Biochemist: The target is a carboxymuconolactone decarboxylase-like domain-containing protein from Actinomycetes.

Target sequence: MARIDGVDGKSGGPVLRMLYRFAAKRFGAVPEPLTVLAHHRGLMGANVVHELAAQRASTVLPAAVRELAVYRVAQRLGCSWCVDFGAMLQRLDGLDVERLAHIDDHATSSAYTDDERLAIAYADAMTDTPVGVTDAQFAELRERFGEKGVLELTYQIALENMRARMNGTLGIVDQGFSSGEACRVPTR

Starting minibinder: GESRESLIAELAELLKKLAVQLKLIENDDDDDEDDEEKEDAIMADFLATIDGIVEVGKKLDELN

Here is the predicted structure of the unmutated complex.
Amino acid sequence: MARIDGVDGKSGGPVLRMLYRFAAKRFGAVPEPLTVLAHHRGLMGANVVHELAAQRASTVLPAAVRELAVYRVAQRLGCSWCVDFGAMLQRLDGLDVERLAHIDDHATSSAYTDDERLAIAYADAMTDTPVGVTDAQFAELRERFGEKGVLELTYQIALENMRARMNGTLGIVDQGFSSGEACRVPTR
Amino acid sequence: GESRESLIAELAELLKKLAVQLKLIENDDDDDEDDEEKEDAIMADFLATIDGIVEVGKKLDELN
């Protein structure tokens, strides 16, 4: 269970109820990371603005390229919440979630395009500690996706690293988004 | 048409509005009145503010 219990929507004011209702309608349940962060309303507000704005601004790459890279970070860092949520997001975007079973074989699997393989490998290199991106790798990404595309990919991979480390530290785990069981909001 | 100056002015107004919205989030009080219509209007306004900020940024980029 999470190290900090999420804030109950009934104990918040109209703004918190609004945010919880919007999230539950969009995703089927209120994300536990949101309810935990609600203990710090200033950071919750900043995070919600950042997430919404980053999503809306990230329009250069194909959704499949971006979302596969993000999913790979979640898998690599062992964030079960992120893996669960990421699979659900790909399904909502009409992507083939069955191929995610083959992501460990991405270099050779016919389930992925060359662009998708590049993005997954980049997610791995960025997630290494220290960061393992080479000049040659970066140059290939810039050639394939342009400067806006490689910045968007870099940004989204870095953002998922942040989410996975937050969730892992806070003990936030799989919430049932990808299975359709995400009807429970963490409360006390 | 839309000039750099008009887009910067629009961005300034959107940022002022966002600052008010962030204070509403931070200072949200535990009142018991449940008004879905008011809450939906607040959410729509918040989303429109974020959409506007991102859109102005894209338009400014296109001018350069």

Structural biologist: All the structures and binding effects we discuss are computed predictions, not experimental measurements.

Biochemist: The first mutant is I42L, in the binder's second helix, where isoleucine rests against the target's M18. Is it an improvement or a regression?

Structural biologist: A predicted improvement, so it becomes the current lead. Leucine keeps the M18 contact, and the binder's F46 now reaches M18 too. Moving the branch point away from the backbone probably suits both the helix and the local packing.

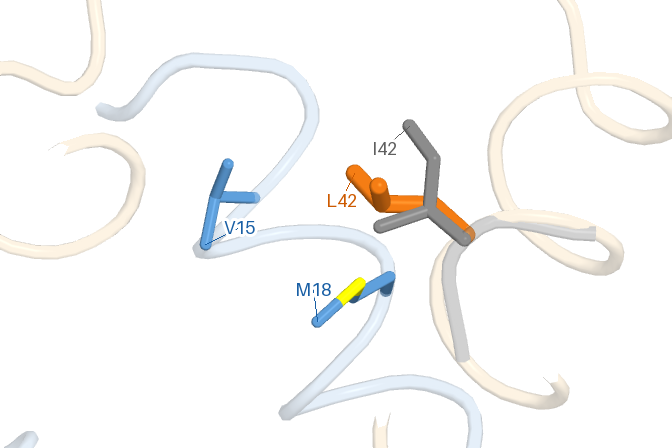
I42L beside target V15 and M18, with the old side chain in gray, the new one in orange and target residues in blue. The close-ups each come from a single predicted structure, whose polar contacts are dashed; only those that persist from model to model count as bonds in the text.

Biochemist: D29, in the loop between the binder's helices, only grazes target G13 and P14. Is D29F tolerated without loss of affinity?

Structural biologist: Yes, with predicted affinity about unchanged, so the current lead stays. The ring merely brushes target G12, G13 and P14, apparently finding nowhere to bury itself.

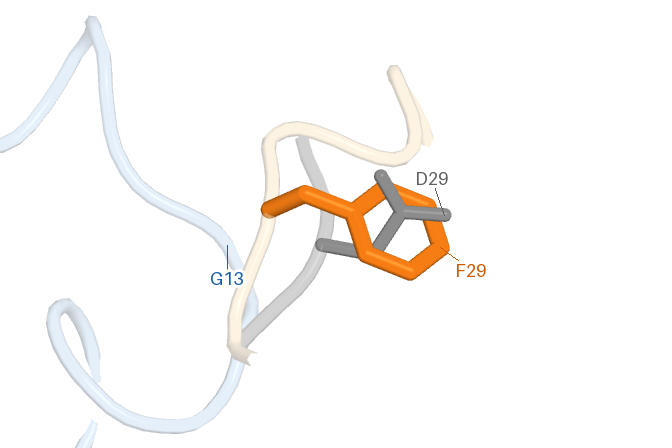
D29F near target G13.

Biochemist: F46, in the second helix, lies against target M18, V48 and V49. Say we engineer in F46V: gain, loss or no real change?

Structural biologist: A predicted loss. Valine makes no steady contact with the target, and the binder's M43 loses target L19. Valine may simply be too small for this hydrophobic patch.

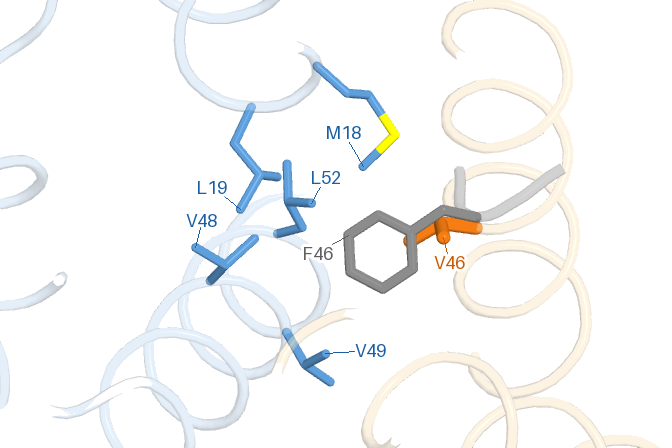
F46V with target M18, L19, V48, V49 and L52.

Biochemist: One turn back, M43 nestles against target M18, L19 and F22. Does M43I help, hurt or make no difference?

Structural biologist: It hurts predicted binding. Isoleucine keeps M18 and F22 but misses L19, and the binder's F46 comes off M18. A shorter, branched chain probably cannot follow methionine's flexible path into the patch.

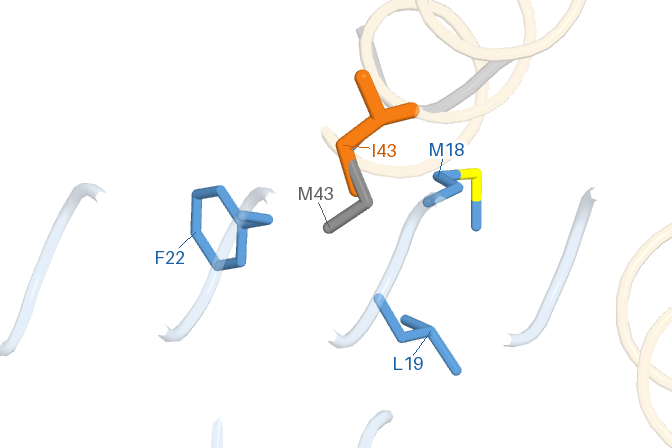
M43I with target M18, L19 and F22.

Biochemist: Take that same methionine, with the same partners. Is binding preserved, improved or reduced after M43R?

Structural biologist: Reduced, in the model. Arginine also touches M18 and F22 without L19, and it brings a positive charge close to target R21 and K25. Repulsion likely adds to a poorer hydrophobic fit.

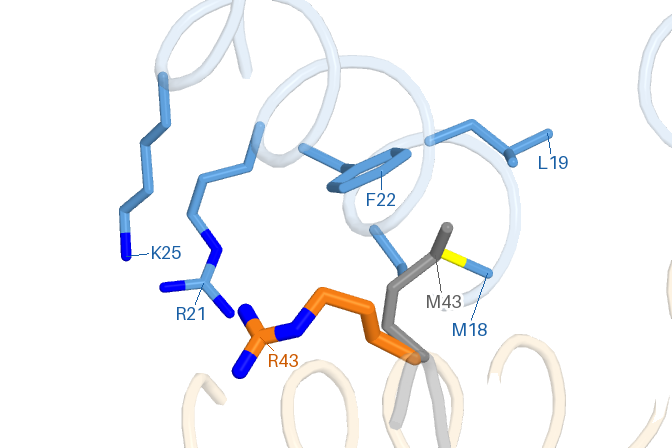
M43R with target M18, L19, R21, F22 and K25.

Biochemist: In the binder's loop, D28 hydrogen-bonds to the backbone of target G13, V15 and L16 and forms a salt bridge with R41. Does D28F make it bind better?

Structural biologist: No, predicted binding is far worse, and the binder's placement becomes too uncertain to describe. Aspartate seems to cap the start of a target helix, where backbone NH groups need partners. A phenyl ring can replace neither those hydrogen bonds nor the charge pairing.

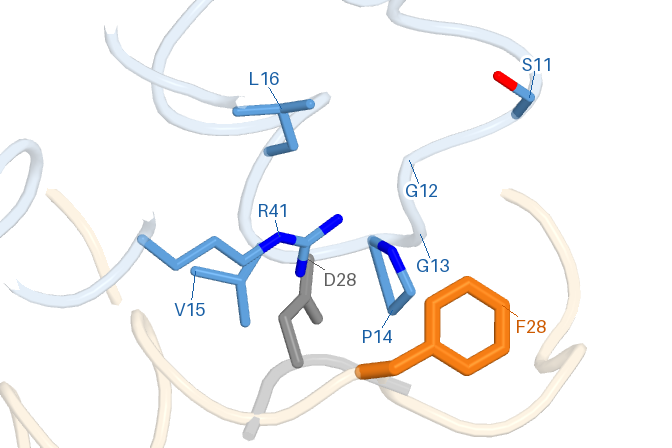
D28F with target G13, V15, L16, R41 and neighboring residues.

Biochemist: E36, early in the second helix, leans on target R21. Is E36I a step forward or back from the current lead?

Structural biologist: Neither; it is predicted to perform on par. Isoleucine still touches R21, which suggests this contact doesn't depend on a negative charge.

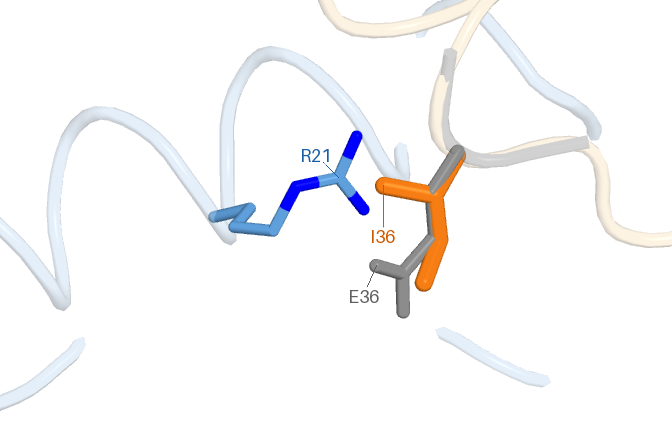
E36I beside target R21.

Biochemist: Back to the binder's D29, with its glancing contact on target G13 and P14. Can it take D29H without losing affinity?

Structural biologist: Yes, computed affinity is essentially the same. Histidine skims target G12, G13 and P14, as phenylalanine does, so this position seems to contribute little.

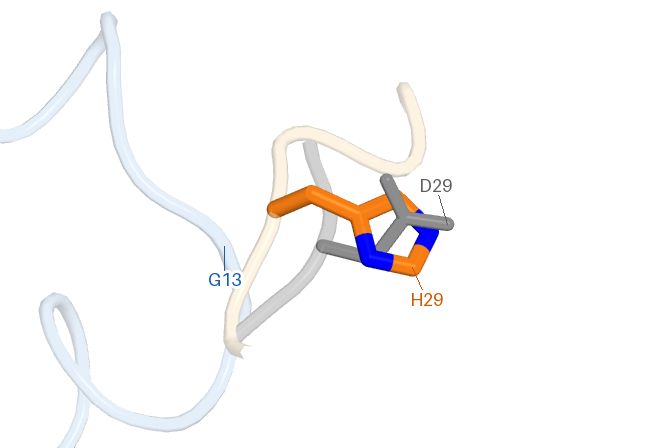
D29H near target G13.

Biochemist: E39, in the second helix, touches target P14 and forms salt bridges with R17 and R21. Suppose we put in E39Q. Gain, loss or no real change?

Structural biologist: A predicted gain, and it joins I42L in the current lead. The salt bridges go, but glutamine hydrogen-bonds to R21 and the P14 backbone, and lies against M18. Its amide can donate a hydrogen bond to a backbone carbonyl, which a carboxylate cannot. That may be worth more than salt bridges competing with water.

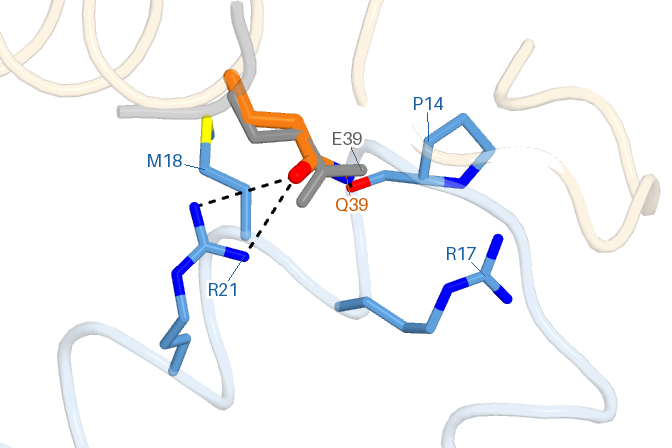
E39Q with target P14, R17, M18 and R21.

Biochemist: The loop residue D30 sits against target G12. How do you rate D30P: helpful, harmful or neutral?

Structural biologist: Helpful, by prediction, so it is carried forward too. Proline keeps the G12 contact, and the binder's E26 now meets target G42. The contacts explain little, but proline may stiffen the loop in a shape that suits the nearby D28.

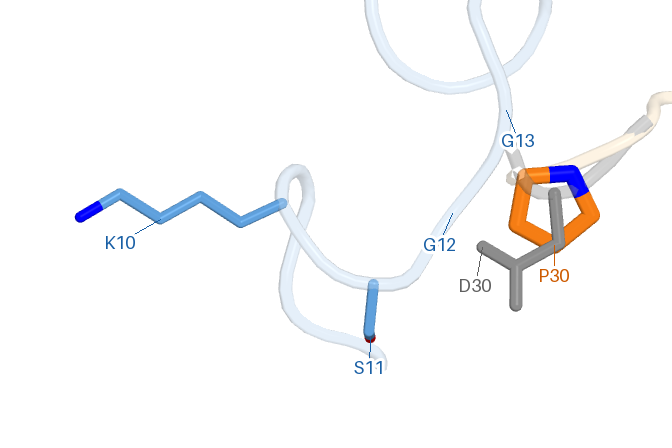
D30P with target K10, S11, G12 and G13.

Biochemist: Late in the second helix, K58 has only slight contact with target R56 and T59 in the current lead. Does K58W preserve, improve or reduce binding?

Structural biologist: Predicted binding is preserved, and the lysine stays. Tryptophan settles against R56 and T59, and the binder's E55 pairs with R56. These additions may be too exposed at the interface's edge to matter.

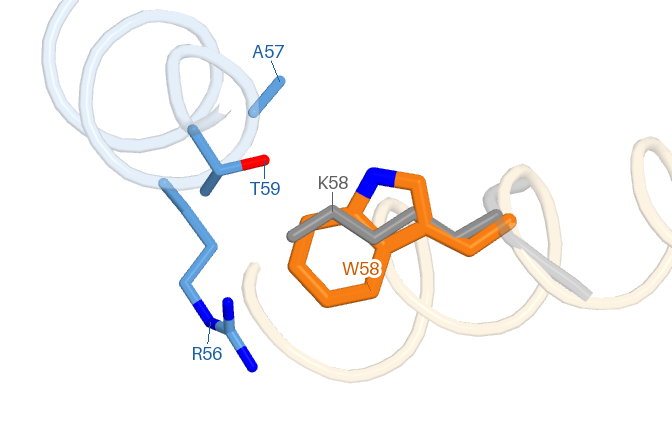
K58W with target R56, A57 and T59.

Biochemist: I25, in the first helix, contacts target V15, L19 and G45. Does the binder hold on any better with I25V?

Structural biologist: No, modelled binding stays about the same. Valine only brushes target V15, R41 and M44. Evidently the position can spare a carbon, though the contacts don't show why the looser fit costs so little.

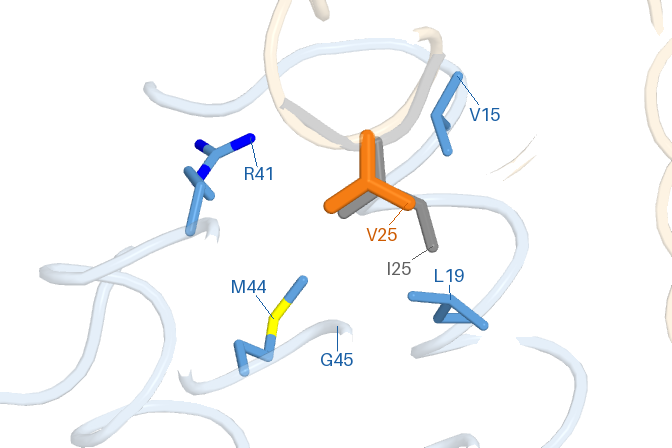
I25V with target V15, L19, R41, M44 and G45.

Biochemist: In the current lead, F46 rests on target V48, V49 and L52. Is F46W an improvement or a regression?

Structural biologist: A predicted regression. Tryptophan reaches M18 and L19 and keeps V48 and V49, but leaves L52. The binder's I25 also loses target V15, and its E26 loses G42. I infer that the larger ring nudges neighboring parts of the binder out of place.

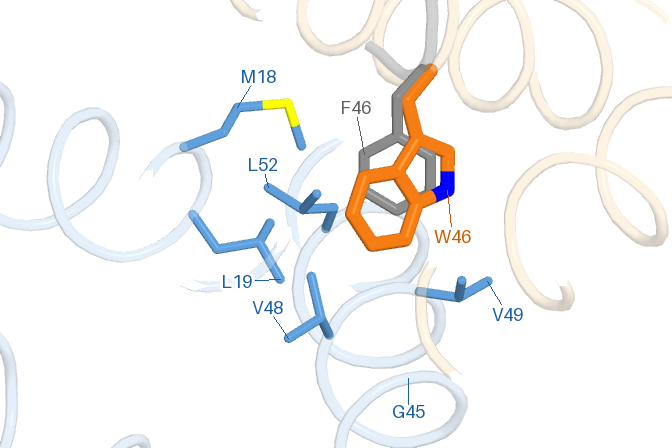
F46W with target M18, L19, G45, V48, V49 and L52.

Biochemist: The binder's E36 by now makes only marginal contact with target R21. Is E36Q tolerated without loss of affinity?

Structural biologist: Yes, expected affinity hardly moves. Glutamine is just as loosely associated with R21. As with isoleucine, the charge here looks dispensable.

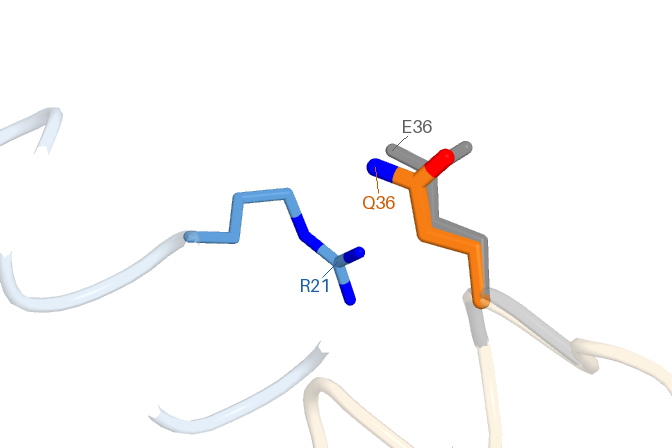
E36Q near target R21.

Biochemist: Say we replace the binder's F46, seated on target V48, V49 and L52, with lysine. Does F46K bring a gain, a loss or no real change?

Structural biologist: A large predicted loss. Lysine gives up all those contacts and scarcely reaches target L19. The binder's L42 also comes off M18, and its Q39 loses the hydrogen bond to P14. Placing a charge on a hydrophobic surface probably unsettles the surrounding interface.

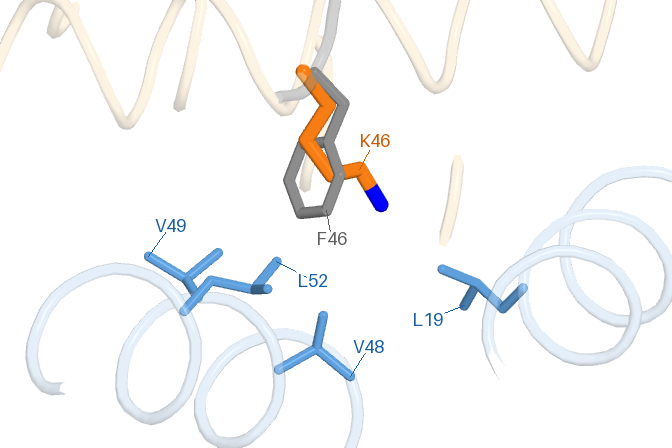
F46K with target L19, V48, V49 and L52.

Biochemist: And F46I, replacing that same ring on target V48, V49 and L52? Helps, hurts or neutral?

Structural biologist: Neutral in the prediction, so phenylalanine stays. Isoleucine only grazes target M18, while the binder's L42 picks up V15 and its I50 picks up V49. Those neighbors may compensate. The contacts don't fully explain why isoleucine passes where valine doesn't, and the valine substitution is in an earlier lead.

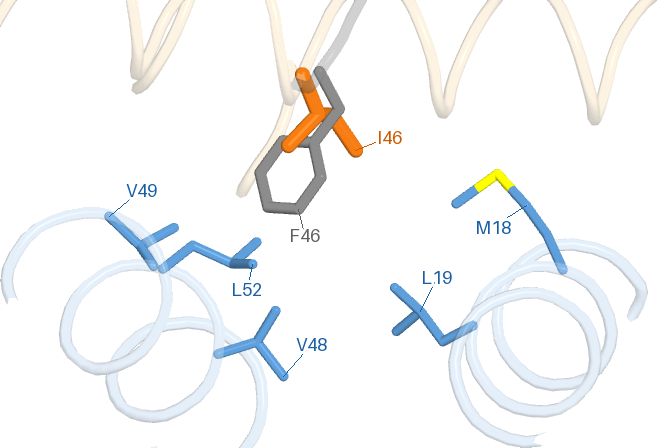
F46I with target M18, L19, V48, V49 and L52.

Biochemist: The binder's K58 still just skirts target R56 and T59. Is binding preserved, improved or reduced with K58E?

Structural biologist: Preserved, as modelled, with no change of lead. Glutamate forms a salt bridge with R56, but an exposed ion pair often gains little over hydration, and the binder's D51 already pairs with that arginine.

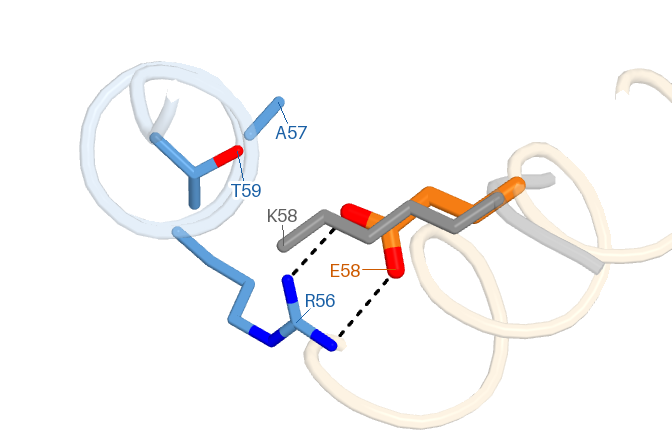
K58E with target R56, A57 and T59.

Biochemist: The binder's M43 still spans target M18, L19 and F22. Does M43N make binding stronger?

Structural biologist: No, it is predicted to bind worse. Asparagine retains M18 and F22 but loses L19, just as isoleucine and arginine do. A short, polar side chain is probably a poor match for a site that favors nonpolar reach.

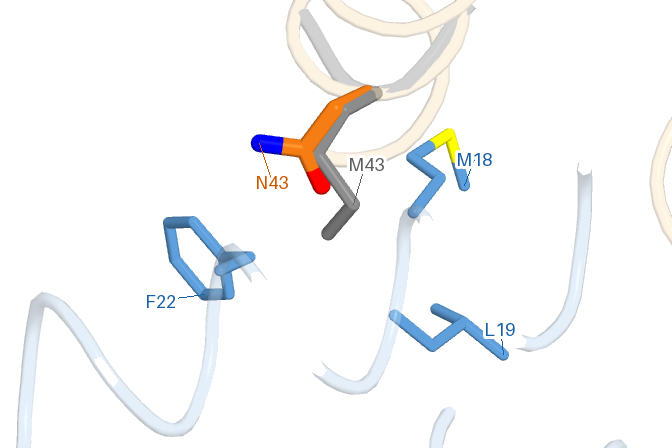
M43N with target M18, L19 and F22.

Biochemist: Which design comes out best overall?

Structural biologist: The one carrying I42L, E39Q and D30P. It is predicted to bind far better than the starting design, and its interface is modelled with confidence.

Final sequence: GESRESLIAELAELLKKLAVQLKLIENDDPDDEDDEEKQDALMADFLATIDGIVEVGKKLDELN

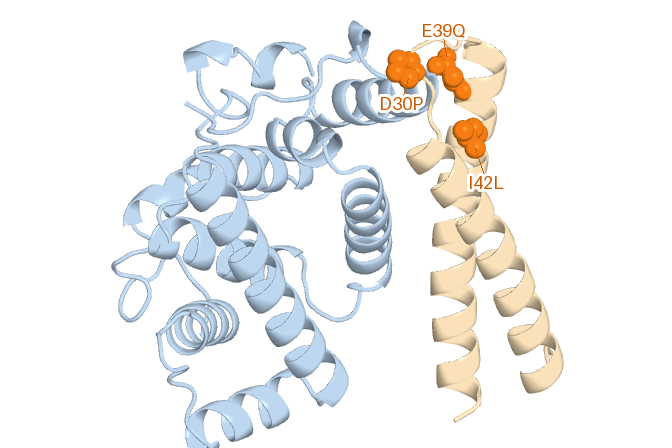
The final complex, with the target in pale blue, the binder in pale orange and side chains that differ from the start as orange spheres.

Biochemist: So what does this target want from a binder?

Structural biologist: The predictions favor a polar anchor beside a well-fitted hydrophobic face. The anchor is the binder's D28, which meets the backbone of target G13, V15 and L16 and the charge of R41. Nearby, they favor proline at binder position 30, and at 39 a glutamine that can hydrogen-bond to the target's P14 backbone.

On the hydrophobic face, they favor leucine at 42 against target M18, and methionine at 43 spanning M18, L19 and F22. Position 46 suits a medium-sized nonpolar side chain, either phenylalanine over target V48, V49 and L52 or isoleucine, which does about as well. The binder's L47, I50 and V54 extend that face, and its D40, D51 and D61 pair with target R21, R56 and K148, though no mutant tests them.

Binder positions 29, 36 and 58 look permissive, and 25 accepts valine, all without predicted gain. The predictions argue against trading the D28 anchor for an aromatic ring, putting positive charge at 43 or 46, shortening the side chain at 43, and going as small as valine or as large as tryptophan at 46.